The target, a Lachnospiraceae protein containing the C-terminal domain of sporulation initiation factor Spo0A: MDEIHKLLWRIGLRPNYVGYHYLAYAIKLVTEDETYLFNVTKRLYPEIASHSGTKVKNVERAIRSLITNYWDQFGGSYLSHLFGCPIVTKPYTREFIAILANILKLNTYV

The starting binder, a nanobody of 124 residues: QVKLEESGGGSVQTGGSLRLTCAASGRTSSLRVMGWFRQAPGKEREFVSGIAWDGGNTGYADSVKGRFTISRDNAKNTVDLQMNSLKPEDTAIYYCAASSYSFFSNSAKFKTYWGQGTQVTVSS

The two are predicted to dock like this:
Amino acid sequence: MDEIHKLLWRIGLRPNYVGYHYLAYAIKLVTEDETYLFNVTKRLYPEIASHSGTKVKNVERAIRSLITNYWDQFGGSYLSHLFGCPIVTKPYTREFIAILANILKLNTYV
Amino acid sequence: QVKLEESGGGSVQTGGSLRLTCAASGRTSSLRVMGWFRQAPGKEREFVSGIAWDGGNTGYADSVKGRFTISRDNAKNTVDLQMNSLKPEDTAIYYCAASSYSFFSNSAKFKTYWGQGTQVTVSS
């Protein structure tokens, strides 16, 4: 979790954002089991909702809103630098989570 | 489901220009980004330039900024790379890439479509 929070702070996200902790937990689950990315509606969001004591719809809306606000404020320039390839259009929620999980993996080995 | 065909490669002298074209066919309505990568002998494939399928947002590697221009022709389903002020360092196989996601990946679940590659050789 420390590496995830370091990354989120590095790209400009802070715990006061609605959905910050949902996103952090989503990245944790995906780094442990990447198949969560391919079952977001049936596995990822329900697991986050259960962990956080909230409804699935609240999780989905909060993360999507956070990504939209992030993109409107920062665009893709810094994410492109960290990812090593340009991100020239706003990612969908699943894609944003996948990008951040990939950045964490790249930092750990060659 | 998506096929990419590259053209326009060849040999030029330092300072010359080439224009690469990539034509996309098949299920192109789902594409979100297209771009160009290159690979020189003994080096890893590297990003060159990218463009959002739905607009004018572009990105360039630092090594080509100001010399290369990526553009999209909506009517022809093509993406072009105009390469000016070419240097010997630009010698590589250039690959067109396309994705239905906001990023390029080798993952089977976030598949990137690749062209066959076209050789660009810049002599001194």

The site combined a target loop, from C85 to Y92, with helical surfaces carrying hydrophobic L37, F38, F83, A98 and I99 and charged R94 and E95. At the start, binder R32 in CDR1 formed a salt bridge with target E95, while binder N57 in CDR2 and framework residues F37 and F47 met the loop. In CDR3, binder S102 hydrogen-bonded to target E95, and binder F103 and F110 lay against the helices.

Every structure and effect on binding described here came from computation, not experiment. Numbering is sequential along each chain, and residues belong to the binder unless marked as the target's. Each mutant was built from and compared with the reference, the best design up to that point.

The I51L and Y101P mutant was predicted to be neutral. Position 51 only grazed target V88 with either side chain, and proline kept the tyrosine's contact with target E95. The binder shifted, bringing V33 against target V88 and A52 against target T89, while S102 left target P91. These gains and losses may have offset each other, and the starting design remained the reference.

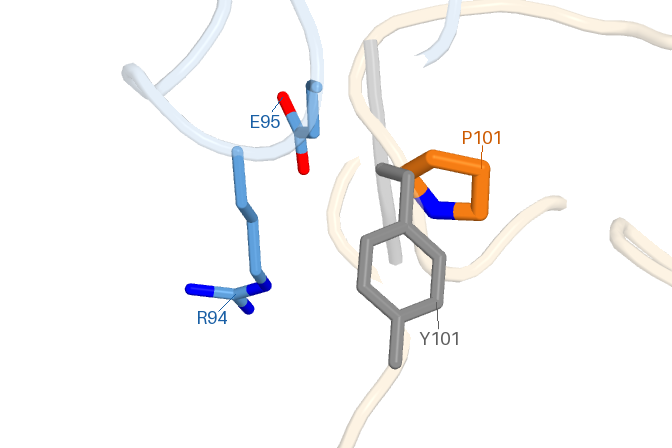
Y101P beside target R94 and E95, with the old side chain in gray, the new one in orange and target residues in blue. Dashes in these pictures mark polar contacts in a single prediction; the text counts only contacts that most of the models share.

Pairing V33A with N57L also left predicted binding about the same, and neither was kept. Leucine could not make the asparagine's hydrogen bond to the backbone of target V88, and only skimmed target W71 and V88. In a shifted pose, however, A33 settled against target V88 and S102 formed a backbone-to-backbone hydrogen bond with it, which may have compensated.

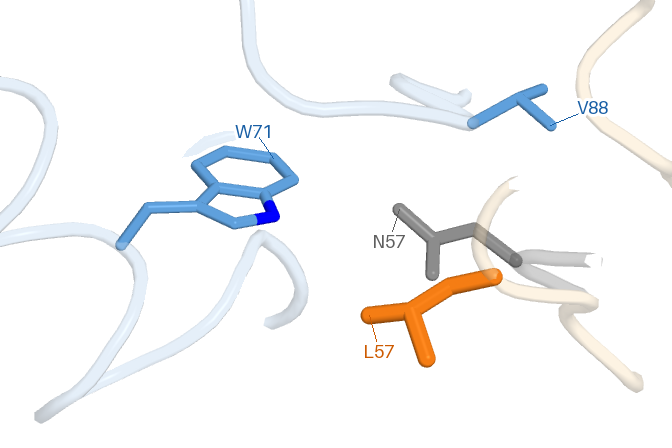
N57L near target W71 and V88, with the old binder superimposed on the new pose.

R32F with G50F gave a far poorer predicted binder. R32 had bonded to the backbone of target K90, rested on target Y92 and paired with target E95, whereas G50 had scarcely reached target V88. The mutant could not be placed reliably. Phenylalanine lacks the arginine's charge and hydrogen-bond donors, and a ring might not fit where glycine sat, so either substitution could have been responsible.

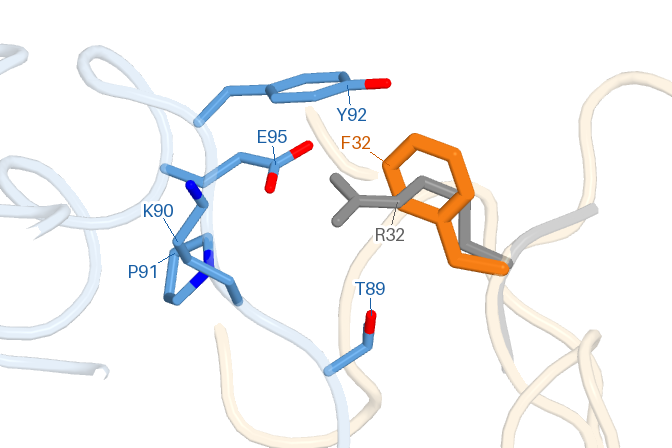
R32F overlaid on the reference pose, beside target K90, Y92 and E95.

V33I and K109P together were predicted to be beneficial, and this mutant became the reference. I33, like the valine, only brushed target V88 and T89. In CDR3, the lysine had touched target F38, whereas proline reached both target L37 and F38, taking over contacts that F110 gave up. A108 also met target F38, and F47 met target C85. A compact nonpolar ring plausibly suited this hydrophobic patch, though its effect was not separated from that of V33I.

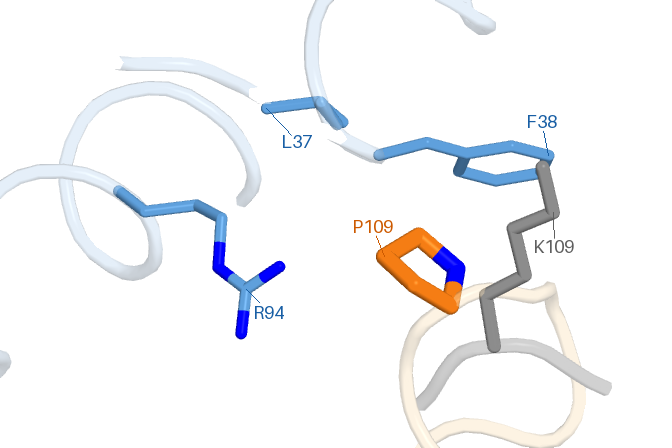
K109P with target L37, F38 and R94.

The combination of S102A and F104L was predicted to diminish binding. Alanine preserved the contacts with target T89 and P91 and the bond from its own backbone to target E95, but lacked the hydroxyl that had also bonded to that glutamate. Position 104 stayed marginal, near target C85, and P109 lost target L37. The missing hydroxyl offered a likely, though unproven, explanation.

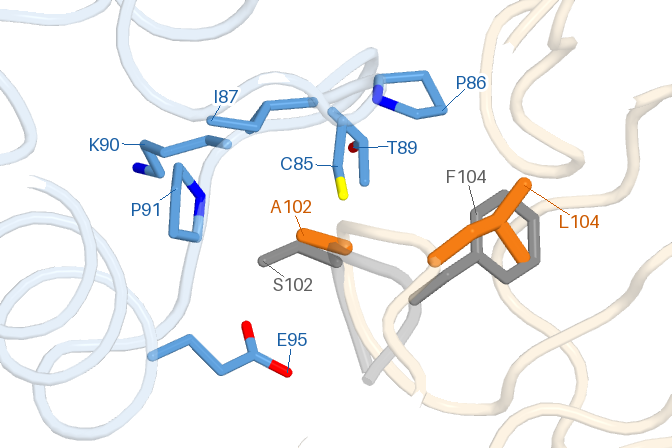
S102A and F104L alongside target C85, P86, T89, P91 and E95.

A mutant carrying R32Q and P109F was expected to be a much weaker binder. Glutamine hydrogen-bonded to target T89 but surrendered the arginine's hold on target K90, Y92 and E95, and the S102 backbone also lost its bond to target E95. F109 covered target L37 and F38 as proline had. This pointed to the loss of arginine as the larger cost, without ruling out harm from the bulkier residue at 109.

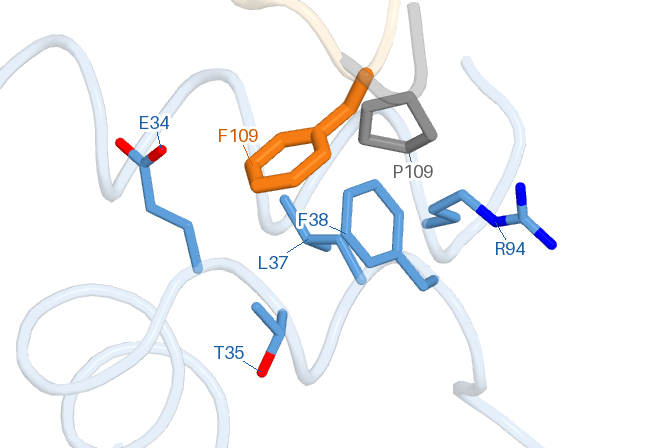
P109F among target E34, L37, F38 and R94.

Y101F with S105K was predicted to boost binding, and both joined V33I and K109P in the reference. F101 retained the contact with target E95 without the tyrosine hydroxyl. S105 had made no lasting contact, but lysine lay against target F83 and C85, probably through the hydrocarbon portion of its long side chain. Along the loop, I33 met target V88, A52 met target T89, and the backbones of S102 and target V88 bonded, although N57 loosened. The added reach at 105 may have helped, but neither substitution was tested alone.

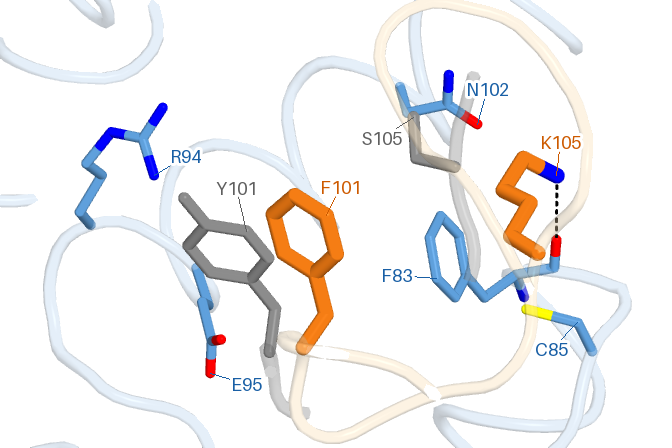
Y101F and S105K with target F83, C85, R94 and E95.

S102D plus F110L was predicted to be strongly deleterious. No dependable pose emerged, so the new contacts were unknown. The serine had hydrogen-bonded to target E95, and aspartate in its place would put two negative charges together. Repulsion was a reasonable inference, although shrinking F110, which had rested on target A98, could also have mattered.

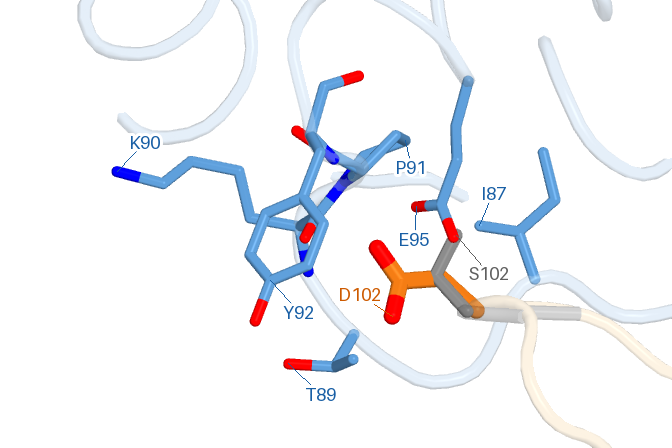
S102D superimposed on the reference pose, near target T89, P91 and E95.

Introducing N57F and S102L produced a much poorer predicted binder. Phenylalanine pressed against target V88 and T89, which the asparagine had only approached. Leucine kept its backbone bond to target E95 but lost the side-chain bond, along with the backbone pairing to target V88. R32 also let go of target K90. New F101 contacts with target F38 and R94 did not rescue the mutant, suggesting that extra nonpolar contact could not replace the polar network around 102.

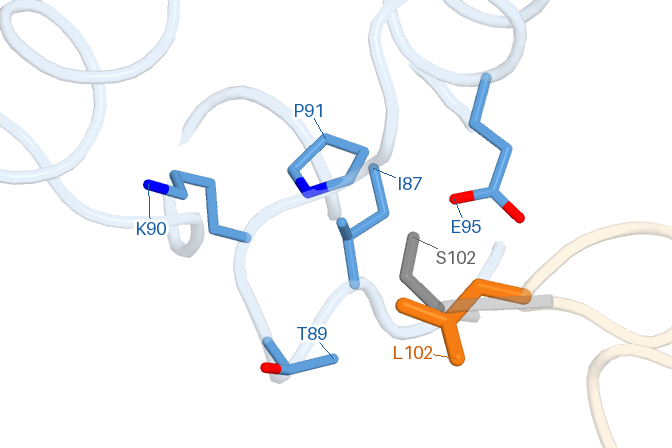
S102L beside target I87, T89, K90 and E95.

I33V with K105E was predicted to diminish binding sharply. Valine still sat against target V88, as isoleucine had. Glutamate kept the contact with target F83 but not target C85, and the neighbouring F104 lost a backbone bond with target P86. A shorter, negatively charged side chain may have suited this nonpolar edge poorly, but these modest contact changes did not fully explain so large a drop.

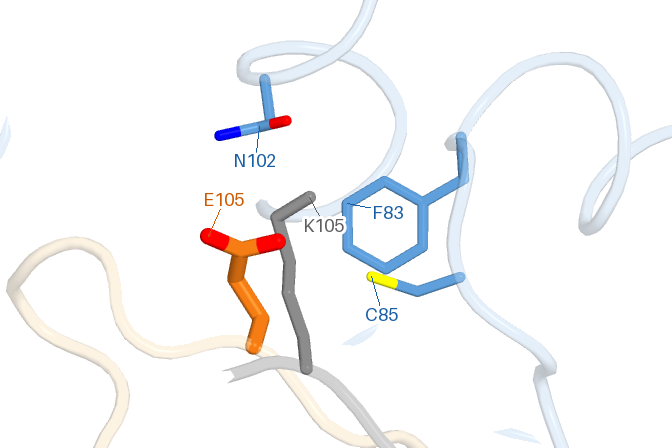
K105E next to target F83, C85 and N102.

The I51V and S102D mutant was expected to be a far weaker binder, and its position on the target was uncertain. I51 had been peripheral, while S102 had bonded to both target V88 and E95. Aspartate at 102 had now given the same result with different partner substitutions, strengthening the inference that an acid was unwelcome beside target E95.

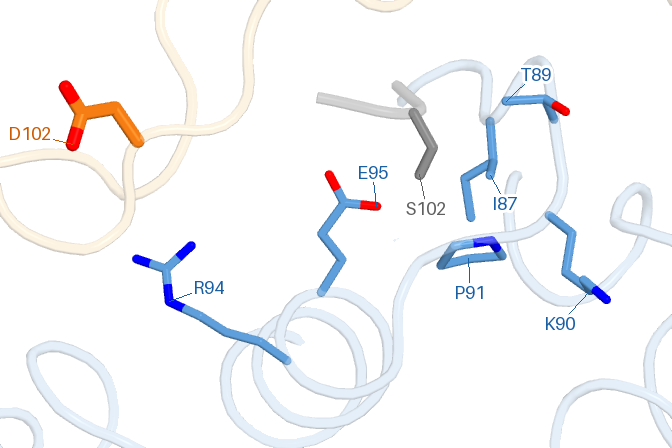
S102D placed on the reference pose, with target T89, K90, R94 and E95.

N57G with S102N made a far better predicted binder, and both were carried into the reference. N102 preserved the backbone bonds to target V88 and E95. Its longer amide side chain bonded to the backbone of target T89 and lay against target E95, replacing the serine's hydroxyl bond. G57 hardly touched the target, but nearby D54 gained a hydrogen bond to target Y92, as did the G56 backbone to target T89. R32 added packing against target E95, while F104 withdrew from target P86. Glycine may have let CDR2 settle closer while asparagine satisfied the loop backbone, though their shares could not be separated.

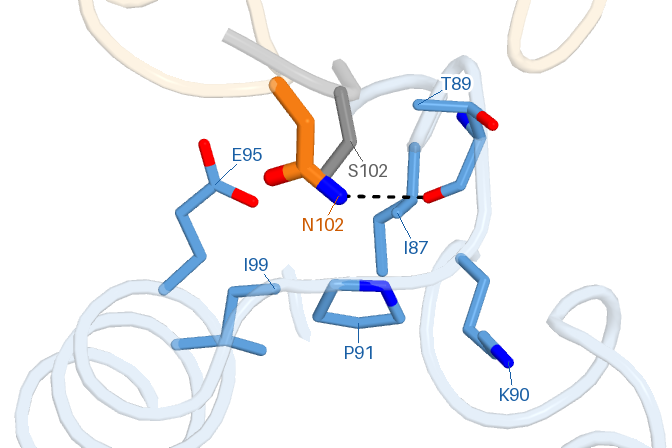
S102N among target I87, T89, P91, E95 and I99.

Together, I51F and F103Y were predicted to be highly deleterious. Position 51 remained at the fringe of target V88, and tyrosine touched target F83 and I99 just as phenylalanine had. The losses lay elsewhere: D54 with target Y92, S100 with target R94, and F101 with target F38. A hydroxyl in a hydrophobic spot or extra bulk at the base of CDR2 might have disturbed the loops, but the contacts did not show which.

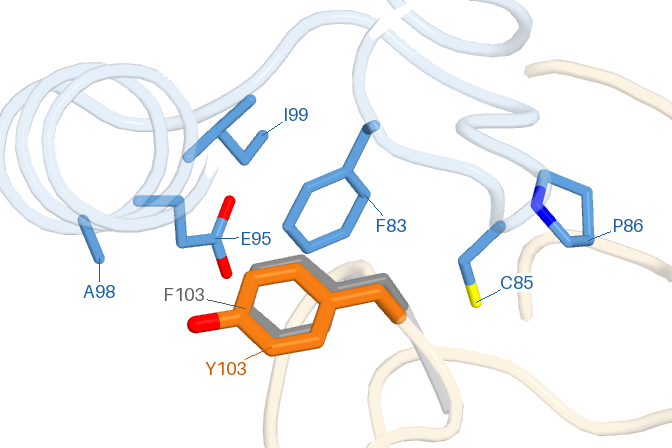
F103Y with target F83, C85, A98 and I99.

S100Y combined with N102H was expected to yield a much weaker binder. Y100 lost the serine's backbone bond to target R94 and only grazed target E95. Histidine touched target P91 and Y92 and bonded to target E95, but gave up the asparagine's bond to target T89. Meanwhile R32, despite a new bond to target Y92, lost its salt bridge and its bond to target K90. The histidine ring may have competed for the space the arginine needed.

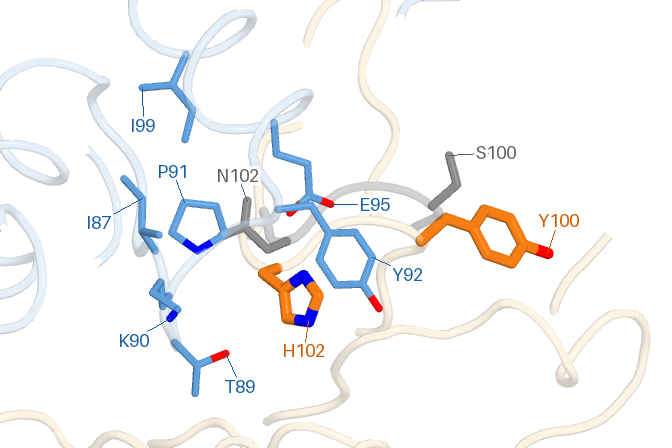
N102H and S100Y near target T89, P91, Y92 and E95.

The R32K and F101L mutant was a far poorer predicted binder, with no trustworthy pose. In the reference, R32 had engaged target K90, Y92 and E95, and F101 had spanned target F38, R94, E95 and A98. Lysine keeps the charge but not the flat, branched hydrogen-bonding tip of arginine, and leucine offers less surface than phenylalanine. Either loss could have accounted for the result.

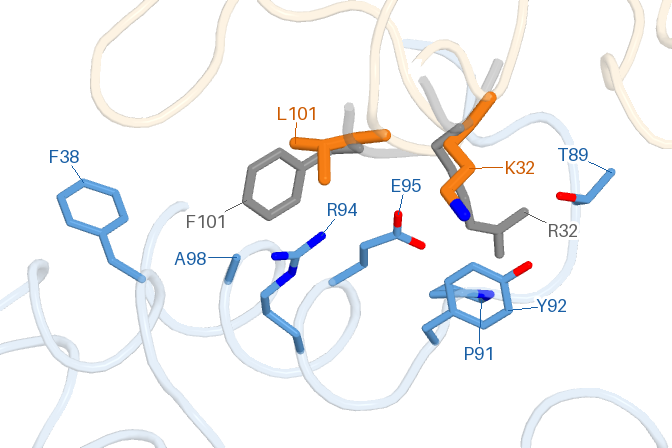
R32K and F101L overlaid on the reference pose, with target F38, Y92, R94, E95 and A98.

D54S with N102S was predicted to diminish binding greatly. S54 made no stable contact where aspartate had bonded to target Y92. Serine at 102 recovered its hydroxyl bond to target E95 but lacked the bond to the backbone of target T89. F104 returned to target P86, while G56 and S100 lost their bonds to target T89 and R94, respectively. G57 was still present, so it was apparently not enough to maintain that arrangement.

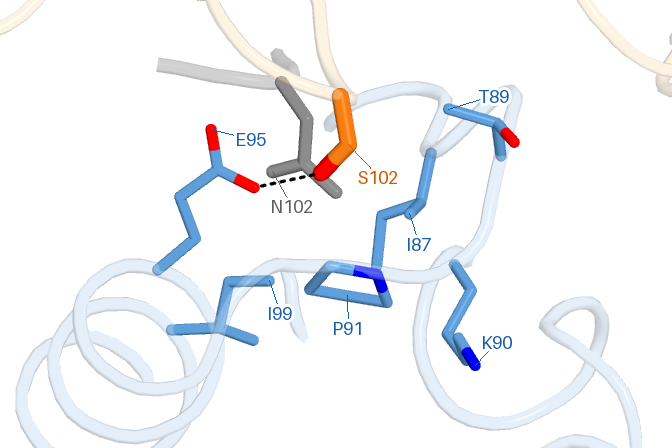
N102S beside target I87, T89, P91 and E95.

The best design overall carried V33I, N57G, Y101F, S102N, S105K and K109P. It had a confidently modelled interface and was a far better predicted binder than the start.

Its sequence: QVKLEESGGGSVQTGGSLRLTCAASGRTSSLRIMGWFRQAPGKEREFVSGIAWDGGGTGYADSVKGRFTISRDNAKNTVDLQMNSLKPEDTAIYYCAASSFNFFKNSAPFKTYWGQGTQVTVSS

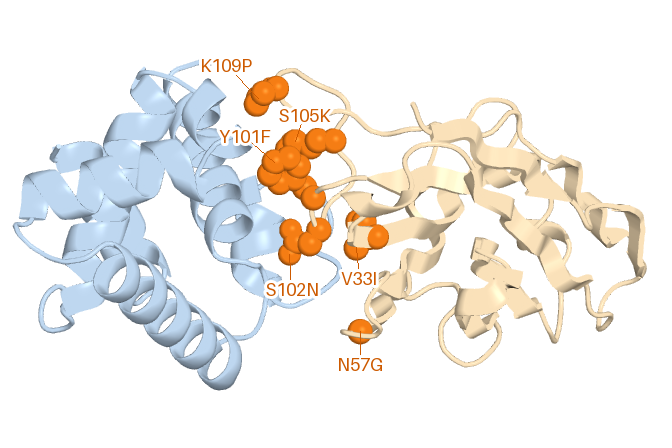
The whole final complex, with the target in pale blue, the binder in pale orange and side chains that differ from the start as orange spheres.

The predictions favored a polar centre gripping target E95 and the loop from target V88 to Y92, although paired substitutions leave each single-position preference an inference. That centre called for arginine at 32, combining a salt bridge with a bond to the backbone of target K90, and a small, neutral hydrogen-bonding residue at 102, preferably asparagine. In CDR2, the favored arrangement had glycine at 57, with D54 bonding to target Y92 and the G56 backbone to target T89.

Around this centre, the predictions favored nonpolar packing: F101 across target F38, R94 and A98, F103 on target F83 and I99, P109 on target E34 and F38, and F110 on target L37, A98 and N102. I33 covered target V88, and the long K105 side chain lay along target F83 and C85, bonding to the backbone of the former. The changes to avoid, as far as the predictions went, were replacing R32, even with lysine, and putting an acidic, nonpolar or bulky residue at 102. Glutamate at 105 and tyrosine at 100 or 103 also warranted caution, each having appeared in one much poorer predicted binder.